Nanobody mutants against an RNase H type-1 domain-containing protein

The target is an RNase H type-1 domain-containing protein from Enterococcaceae: MLKIFTDAATNLERSGGGIVIISDKQKQLAIPMTEKNNHQAELAVILYALNYLVDHQLNDQSVLLYSDSKTAIKILDQGQTKNKLFLPYLSEFNELAPLFPLLILQWIPEAKNKGADNLARQGLRKEL

The starting nanobody, numbered sequentially along its chain, is: QVQLVETGGGLVQPGGSLRLSCTASGYLFFFLGMNWVRQAPGKGLEWLSGIIGFENTTYYVDSVKGRFTISRDNAKNTLYLQMNSLQPDDTAVYFCARFYGRGDDVSEAKYWGQGTQVTVSS

The two are predicted to dock like this:
Amino acid sequence: MLKIFTDAATNLERSGGGIVIISDKQKQLAIPMTEKNNHQAELAVILYALNYLVDHQLNDQSVLLYSDSKTAIKILDQGQTKNKLFLPYLSEFNELAPLFPLLILQWIPEAKNKGADNLARQGLRKEL
Amino acid sequence: QVQLVETGGGLVQPGGSLRLSCTASGYLFFFLGMNWVRQAPGKGLEWLSGIIGFENTTYYVDSVKGRFTISRDNAKNTLYLQMNSLQPDDTAVYFCARFYGRGDDVSEAKYWGQGTQVTVSS
């Protein structure tokens, strides 16, 4: 089983993503991203995490993914949105999710997501 | 409504070089994996190279290793293929594509460009 923590940090011009992957070891990723909207950035970092797992052939086990974005979790759990800003992210999630035998998305408080938050801030400082 | 557009093809002599570009428009998570595929006249699709992840991990089919280099500029949503030491057998239509697979099965491609012709001839 993999536990994944994601968070995003945004400014007026771009974003950074933070990803912590926990199994018997930790993998920590800080990534530069282009999203300026904080909700889009939270959706984007979840998708980057899932794609990282698929690309590294780690998607053959149960995955529990934590985010402190209620909006991102709600959109992905409901499987629909009327907001055109979020539709492309949802569409990508719907293509990725079937590649996992078991994928669970769970909300957590910001206070429990400090590792991913720190990585997101590091990602914001990286060059694209 | 993703659109991929390849450019940079043309006629080149054996031993020459070309750089192909693929520009994405519409909404595409470009970090999520991009690939180059070609189709020689009268032949099937051949996967050549892929680039995945935010660390830009690259993969190549053995026949192009050392001659072709995949890269991308995520800020410009642009994928590149630098092709060196071109030979007549490299003549094909070259496509950029998005896969979730690793390239052995081109049927896994989700989005395709229209292709750009590369012709290697004396």

All structures and binding outcomes here are computed, not measured.

Do the binder mutations K110->H and Y111->K leave the target more firmly bound in the model? Prediction: no, about as firmly, so the starting design remains the reference. In CDR3, K110 forms a salt bridge with target E95. H110 makes no lasting contact, but K111 takes over the bridge, which may offset the loss.

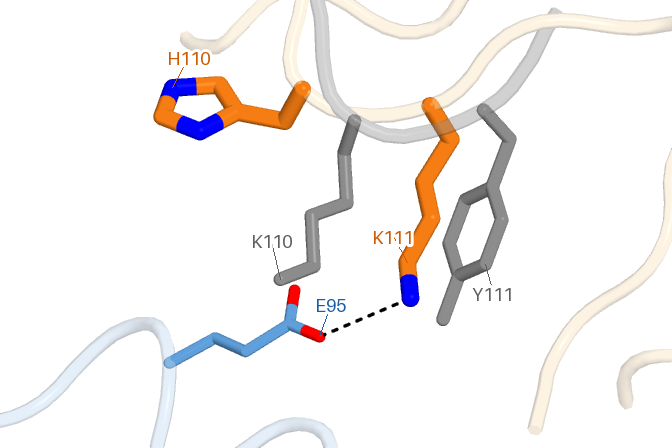
K110->H and Y111->K beside target E95, with old side chains in gray, new ones in orange and target residues in blue. Dashes in these pictures mark polar contacts in a single prediction; the text follows the consensus of the predictions, so the two can differ.

What's the verdict on F29->S? Prediction: neutral, with binding essentially unchanged. This CDR1 phenylalanine rests against target A44, L47 and E92, whereas serine only grazes target Y48. Binder Y27 gains contact with E92, perhaps compensating for the missing ring. The reference keeps F29.

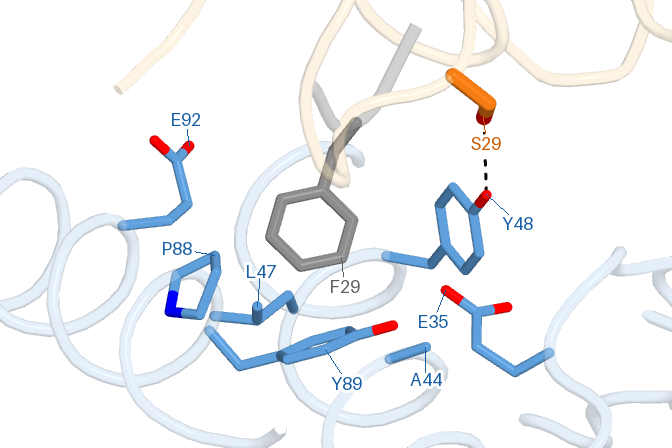
F29->S with target A44, L47, Y48 and E92 among the surrounding residues.

Does K110->Y compromise modelled binding? Prediction: yes, it does. The mutant cannot be placed reliably on the target, so its contacts are unknown. Tyrosine cannot reproduce the lysine's salt bridge to target E95, and this time no new positive charge appears next door, a plausible reason for the decline.

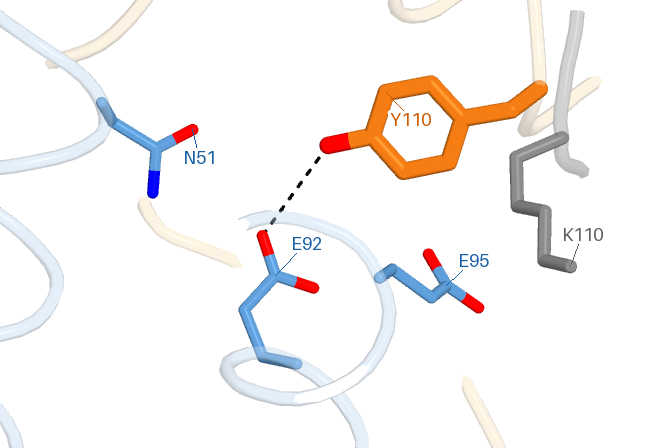
K110->Y with target N51, E92 and E95.

How would Y27->D change the binder's engagement with the target? Prediction: it weakens engagement. In CDR1, Y27 lies against target P88 and Y89. A short, charged aspartate probably suits those rings poorly, although the mutant's placement is too uncertain to confirm this.

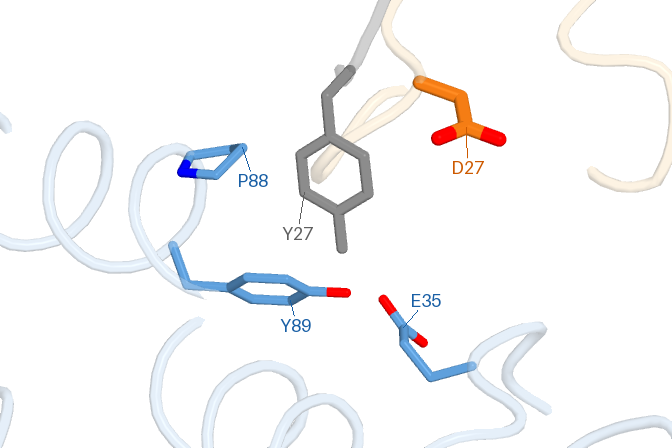
Y27->D laid onto the reference pose, near target E35, P88 and Y89.

Does L32->G improve computed binding? Prediction: yes, and this mutant becomes the reference. The CDR1 leucine sits against target N51, while glycine only brushes N51 and D55. However, the backbone of neighbouring binder G33 now hydrogen-bonds to target D55. Removing the side chain may give the loop the room or flexibility to make that bond.

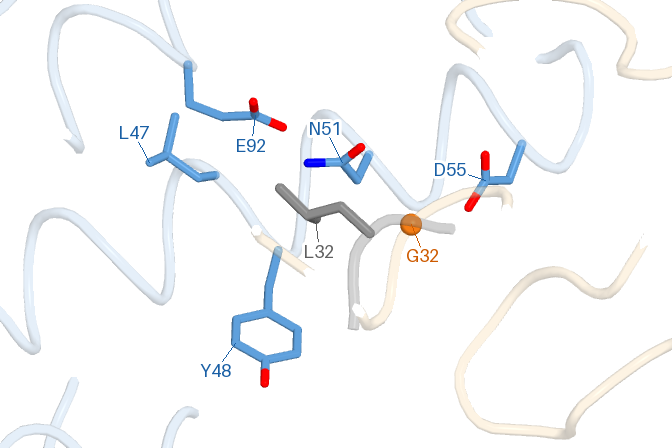
L32->G with target L47, Y48, N51, D55 and E92.

Is the target expected to be held more firmly with F54->P and T57->E? Prediction: yes, more firmly, and both CDR2 mutations carry forward. Proline keeps the phenylalanine's contacts with target L29 and I31 but gives up Y48 and Y52. Binder E57 hydrogen-bonds to target H56, where threonine had no stable partner. Meanwhile, binder F31 gains target A44, L47 and Y89 as binder F29 leaves L47. Because the mutations arrive together, neither can take the credit alone.

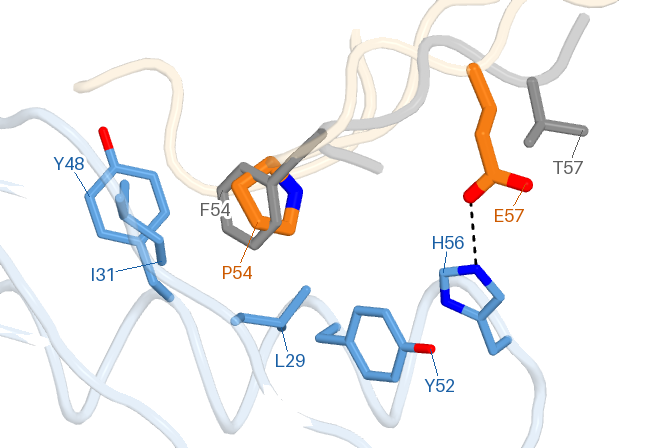
F54->P and T57->E with target L29, I31, Y48, Y52 and H56.

What's the verdict on Y100->N with Y111->R? Prediction: unfavourable, with weaker binding. In CDR3, Y100 hydrogen-bonds to target E92 and lies along E92, E95, L96 and L99; asparagine retains only L99. Binder Y111 contacts and hydrogen-bonds to target E95, and arginine makes a salt bridge there instead. Losing the broad coverage of Y100 is the likelier cause, though the paired mutations leave that open.

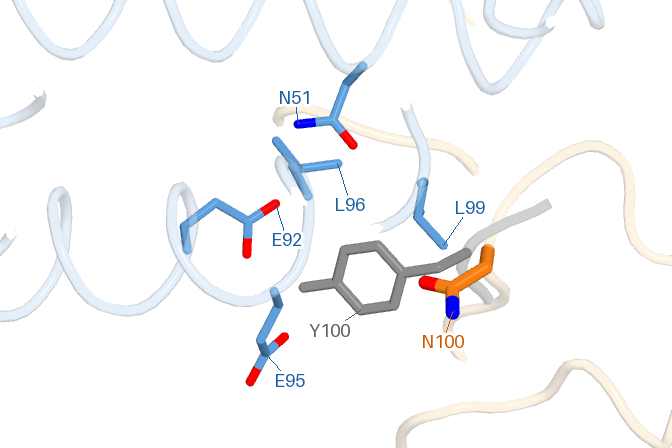
Y100->N with target N51, E92, E95, L96 and L99.

Does P54->W compromise modelled binding? Prediction: yes, binding suffers. Tryptophan keeps target L29 and I31 and extends to Y48 and Y52. Yet binder E55 loses its salt bridge to target K27 and its contact with L29, and binder F31 parts from target E92. The bulky ring seems to make its contacts at its neighbours' expense.

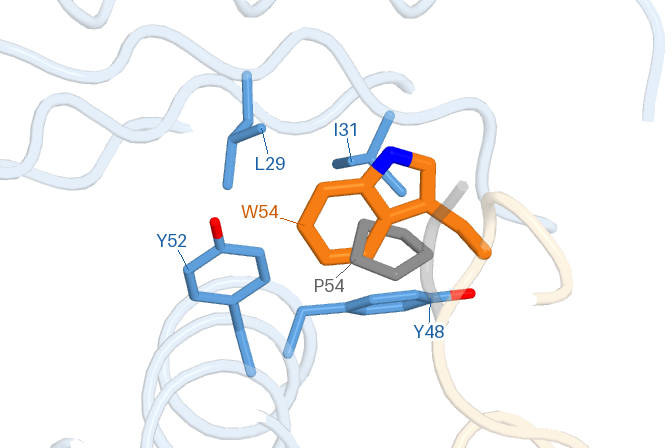
P54->W with target L29, I31, Y48 and Y52.

How would E55->R change engagement with the target? Prediction: it weakens it. The CDR2 glutamate pairs with target K27 and leans on L29. Arginine puts a positive charge beside that lysine, presumably turning attraction into repulsion. Binder P54 also loses target L29, and binder F31 loses target N51.

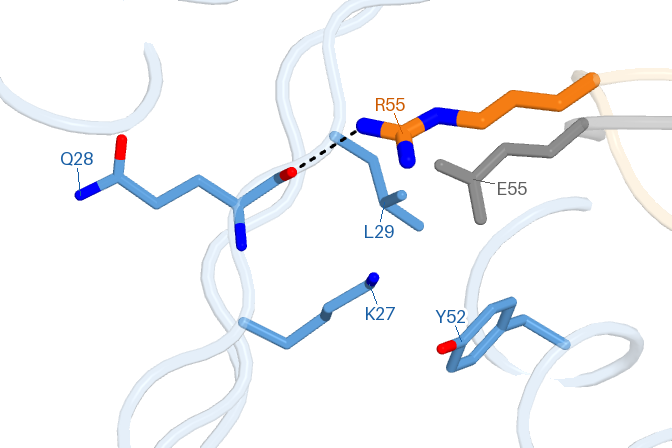
E55->R with target K27, Q28, L29 and Y52.

Do F30->G and G33->N improve computed binding? Prediction: no, the pair is roughly neutral and is not kept. In CDR1, position 30 only skims target Y48 with or without its ring. N33 preserves the backbone hydrogen bond to target D55 and adds further hydrogen bonding and packing there, but binder F31 loses target N51 and E92. These gains and losses may cancel.

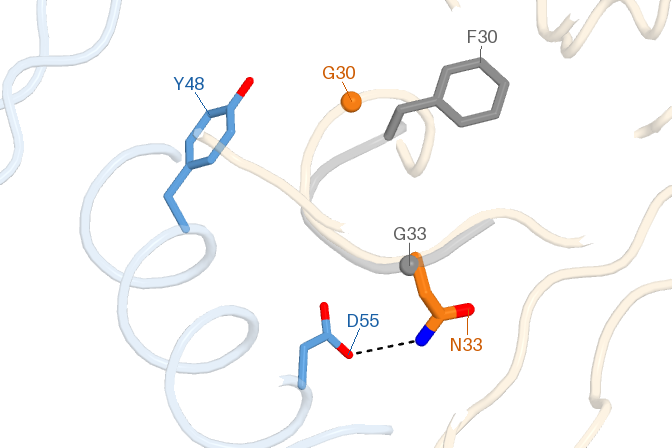
F30->G and G33->N with target Y48 and D55.

Would P54->I leave the target more firmly bound in the model? Prediction: no, less firmly. Isoleucine touches target L29 and I31, as proline does, and adds Y48 and Y52, so the contacts alone do not explain the decline. Phenylalanine and tryptophan reach those same tyrosines, also in less favoured designs. Proline's compact shape or its restraint on the backbone may matter more than extra reach.

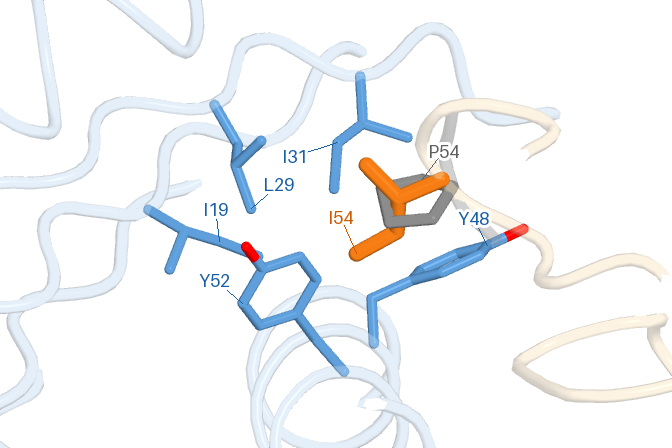
P54->I with target I19, L29, I31, Y48 and Y52.

What's the verdict on G103->T? Prediction: favourable, with improved binding, and this mutant becomes the reference. Neither glycine nor threonine at this CDR3 position makes a persistent contact with the target, but adjacent binder R102 now settles against target Q57. Threonine allows less backbone freedom than glycine and may help indirectly by shaping the loop.

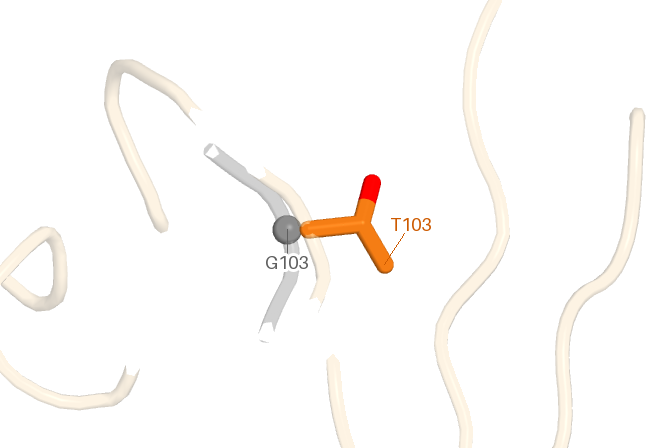
G103->T, with no target residue near enough to be drawn.

Do F31->L and Y111->W compromise modelled binding? Prediction: yes, they do. In CDR1, F31 nestles among target A44, L47, Y48, N51, Y89 and E92, of which the smaller leucine keeps only L47 and Y48. In CDR3, tryptophan loses the tyrosine's hydrogen bond to target E95 and scarcely reaches that residue. Either loss could contribute, and new contacts from binder L28 to target P88 and Y89 apparently do not compensate.

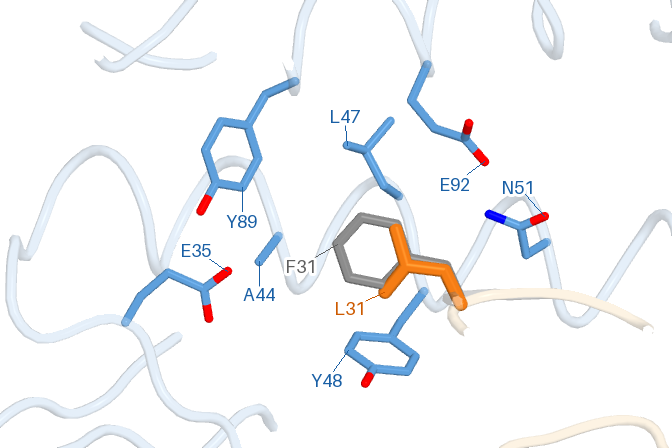
F31->L with target E35, A44, L47, Y48, N51, Y89 and E92.

How would I52->Y with R102->Y change engagement? Prediction: the pair weakens it greatly. In CDR2, I52 contacts target D55 and H56, while tyrosine keeps only D55. In CDR3, Y102 gives up the arginine's contact with target Q57 and merely grazes D55. The bond from binder G33 to D55 also disappears, as do the contacts of binder F31 with target N51 and binder P54 with target L29. The new rings may crowd the area around D55, but their effects cannot be separated.

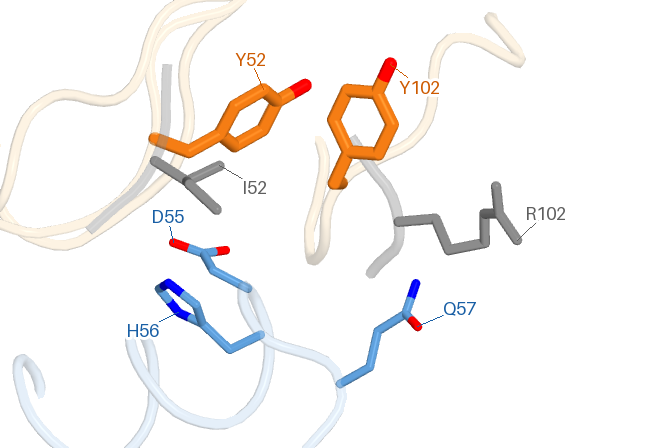
I52->Y and R102->Y with target D55, H56 and Q57.

Does G32->L improve computed binding? Prediction: no, it makes binding far worse. Glycine lightly touches target N51 and D55; the restored leucine brushes N51 and E92, and the binder shifts on the target. Binder G33 loses its backbone bond to D55, while binder F31 and R102 lose target N51 and Q57, respectively. Binder L28, F30 and P54 find new contacts with target tyrosines, apparently too little in return. Together with L32->G, this suggests that leucine here obstructs the loop's approach to D55.

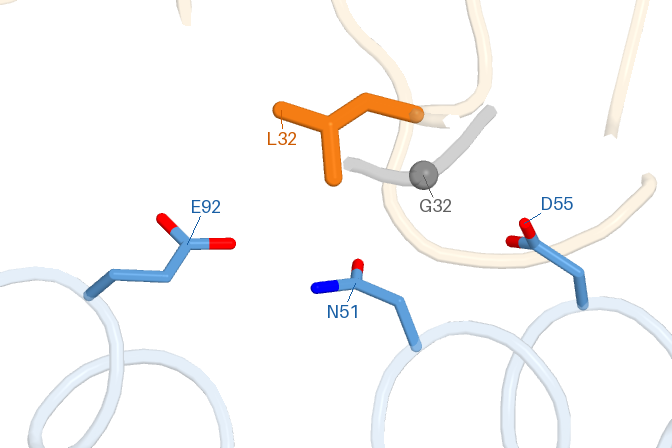
G32->L with target N51, D55 and E92.

The best design in the series carries L32->G, F54->P, T57->E and G103->T, and its predicted binding is far better than that of the start, with a confidently modelled interface: QVQLVETGGGLVQPGGSLRLSCTASGYLFFFGGMNWVRQAPGKGLEWLSGIIGPENETYYVDSVKGRFTISRDNAKNTLYLQMNSLQPDDTAVYFCARFYGRTDDVSEAKYWGQGTQVTVSS

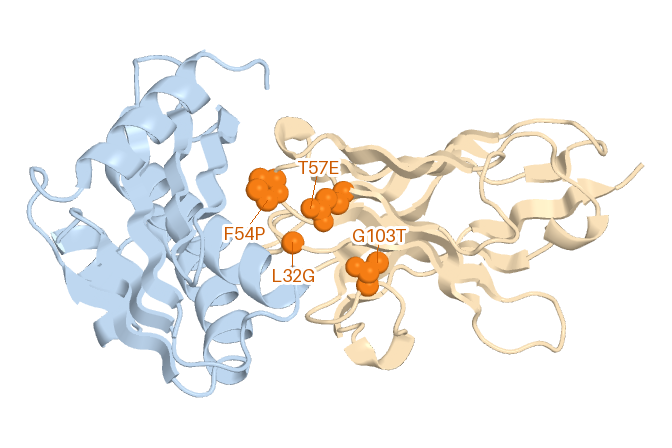
The whole final complex, with the target in pale blue, the binder in pale orange and side chains that differ from the start as orange spheres.

Against this target, the predictions favour aromatic side chains along the helices: binder Y27 by target P88, binder F31 in the patch around target L47, Y48 and Y89, and binder Y100 along target E92, E95, L96 and L99. The rings at binder positions 29 and 30 appear more dispensable in the designs where they are removed.

They also favour complementary polar groups. Binder R98 and K110 supply positive charges for target E92 and E95, with binder Y111 hydrogen-bonding to E95. Binder E55 supplies a negative charge for target K27, and binder E57 hydrogen-bonds to target H56.

Loop shape seems to matter as well. The preferred binder has glycine at 32, letting the G33 backbone reach target D55, proline at 54 against target L29 and I31, and threonine at 103, with I52 and R102 retained. The predictions argue against leucine at 32, larger hydrophobic residues at 54, a positive charge at 55, aspartate at 27, paired tyrosines at 52 and 102, and leaving target E95 without a positive partner.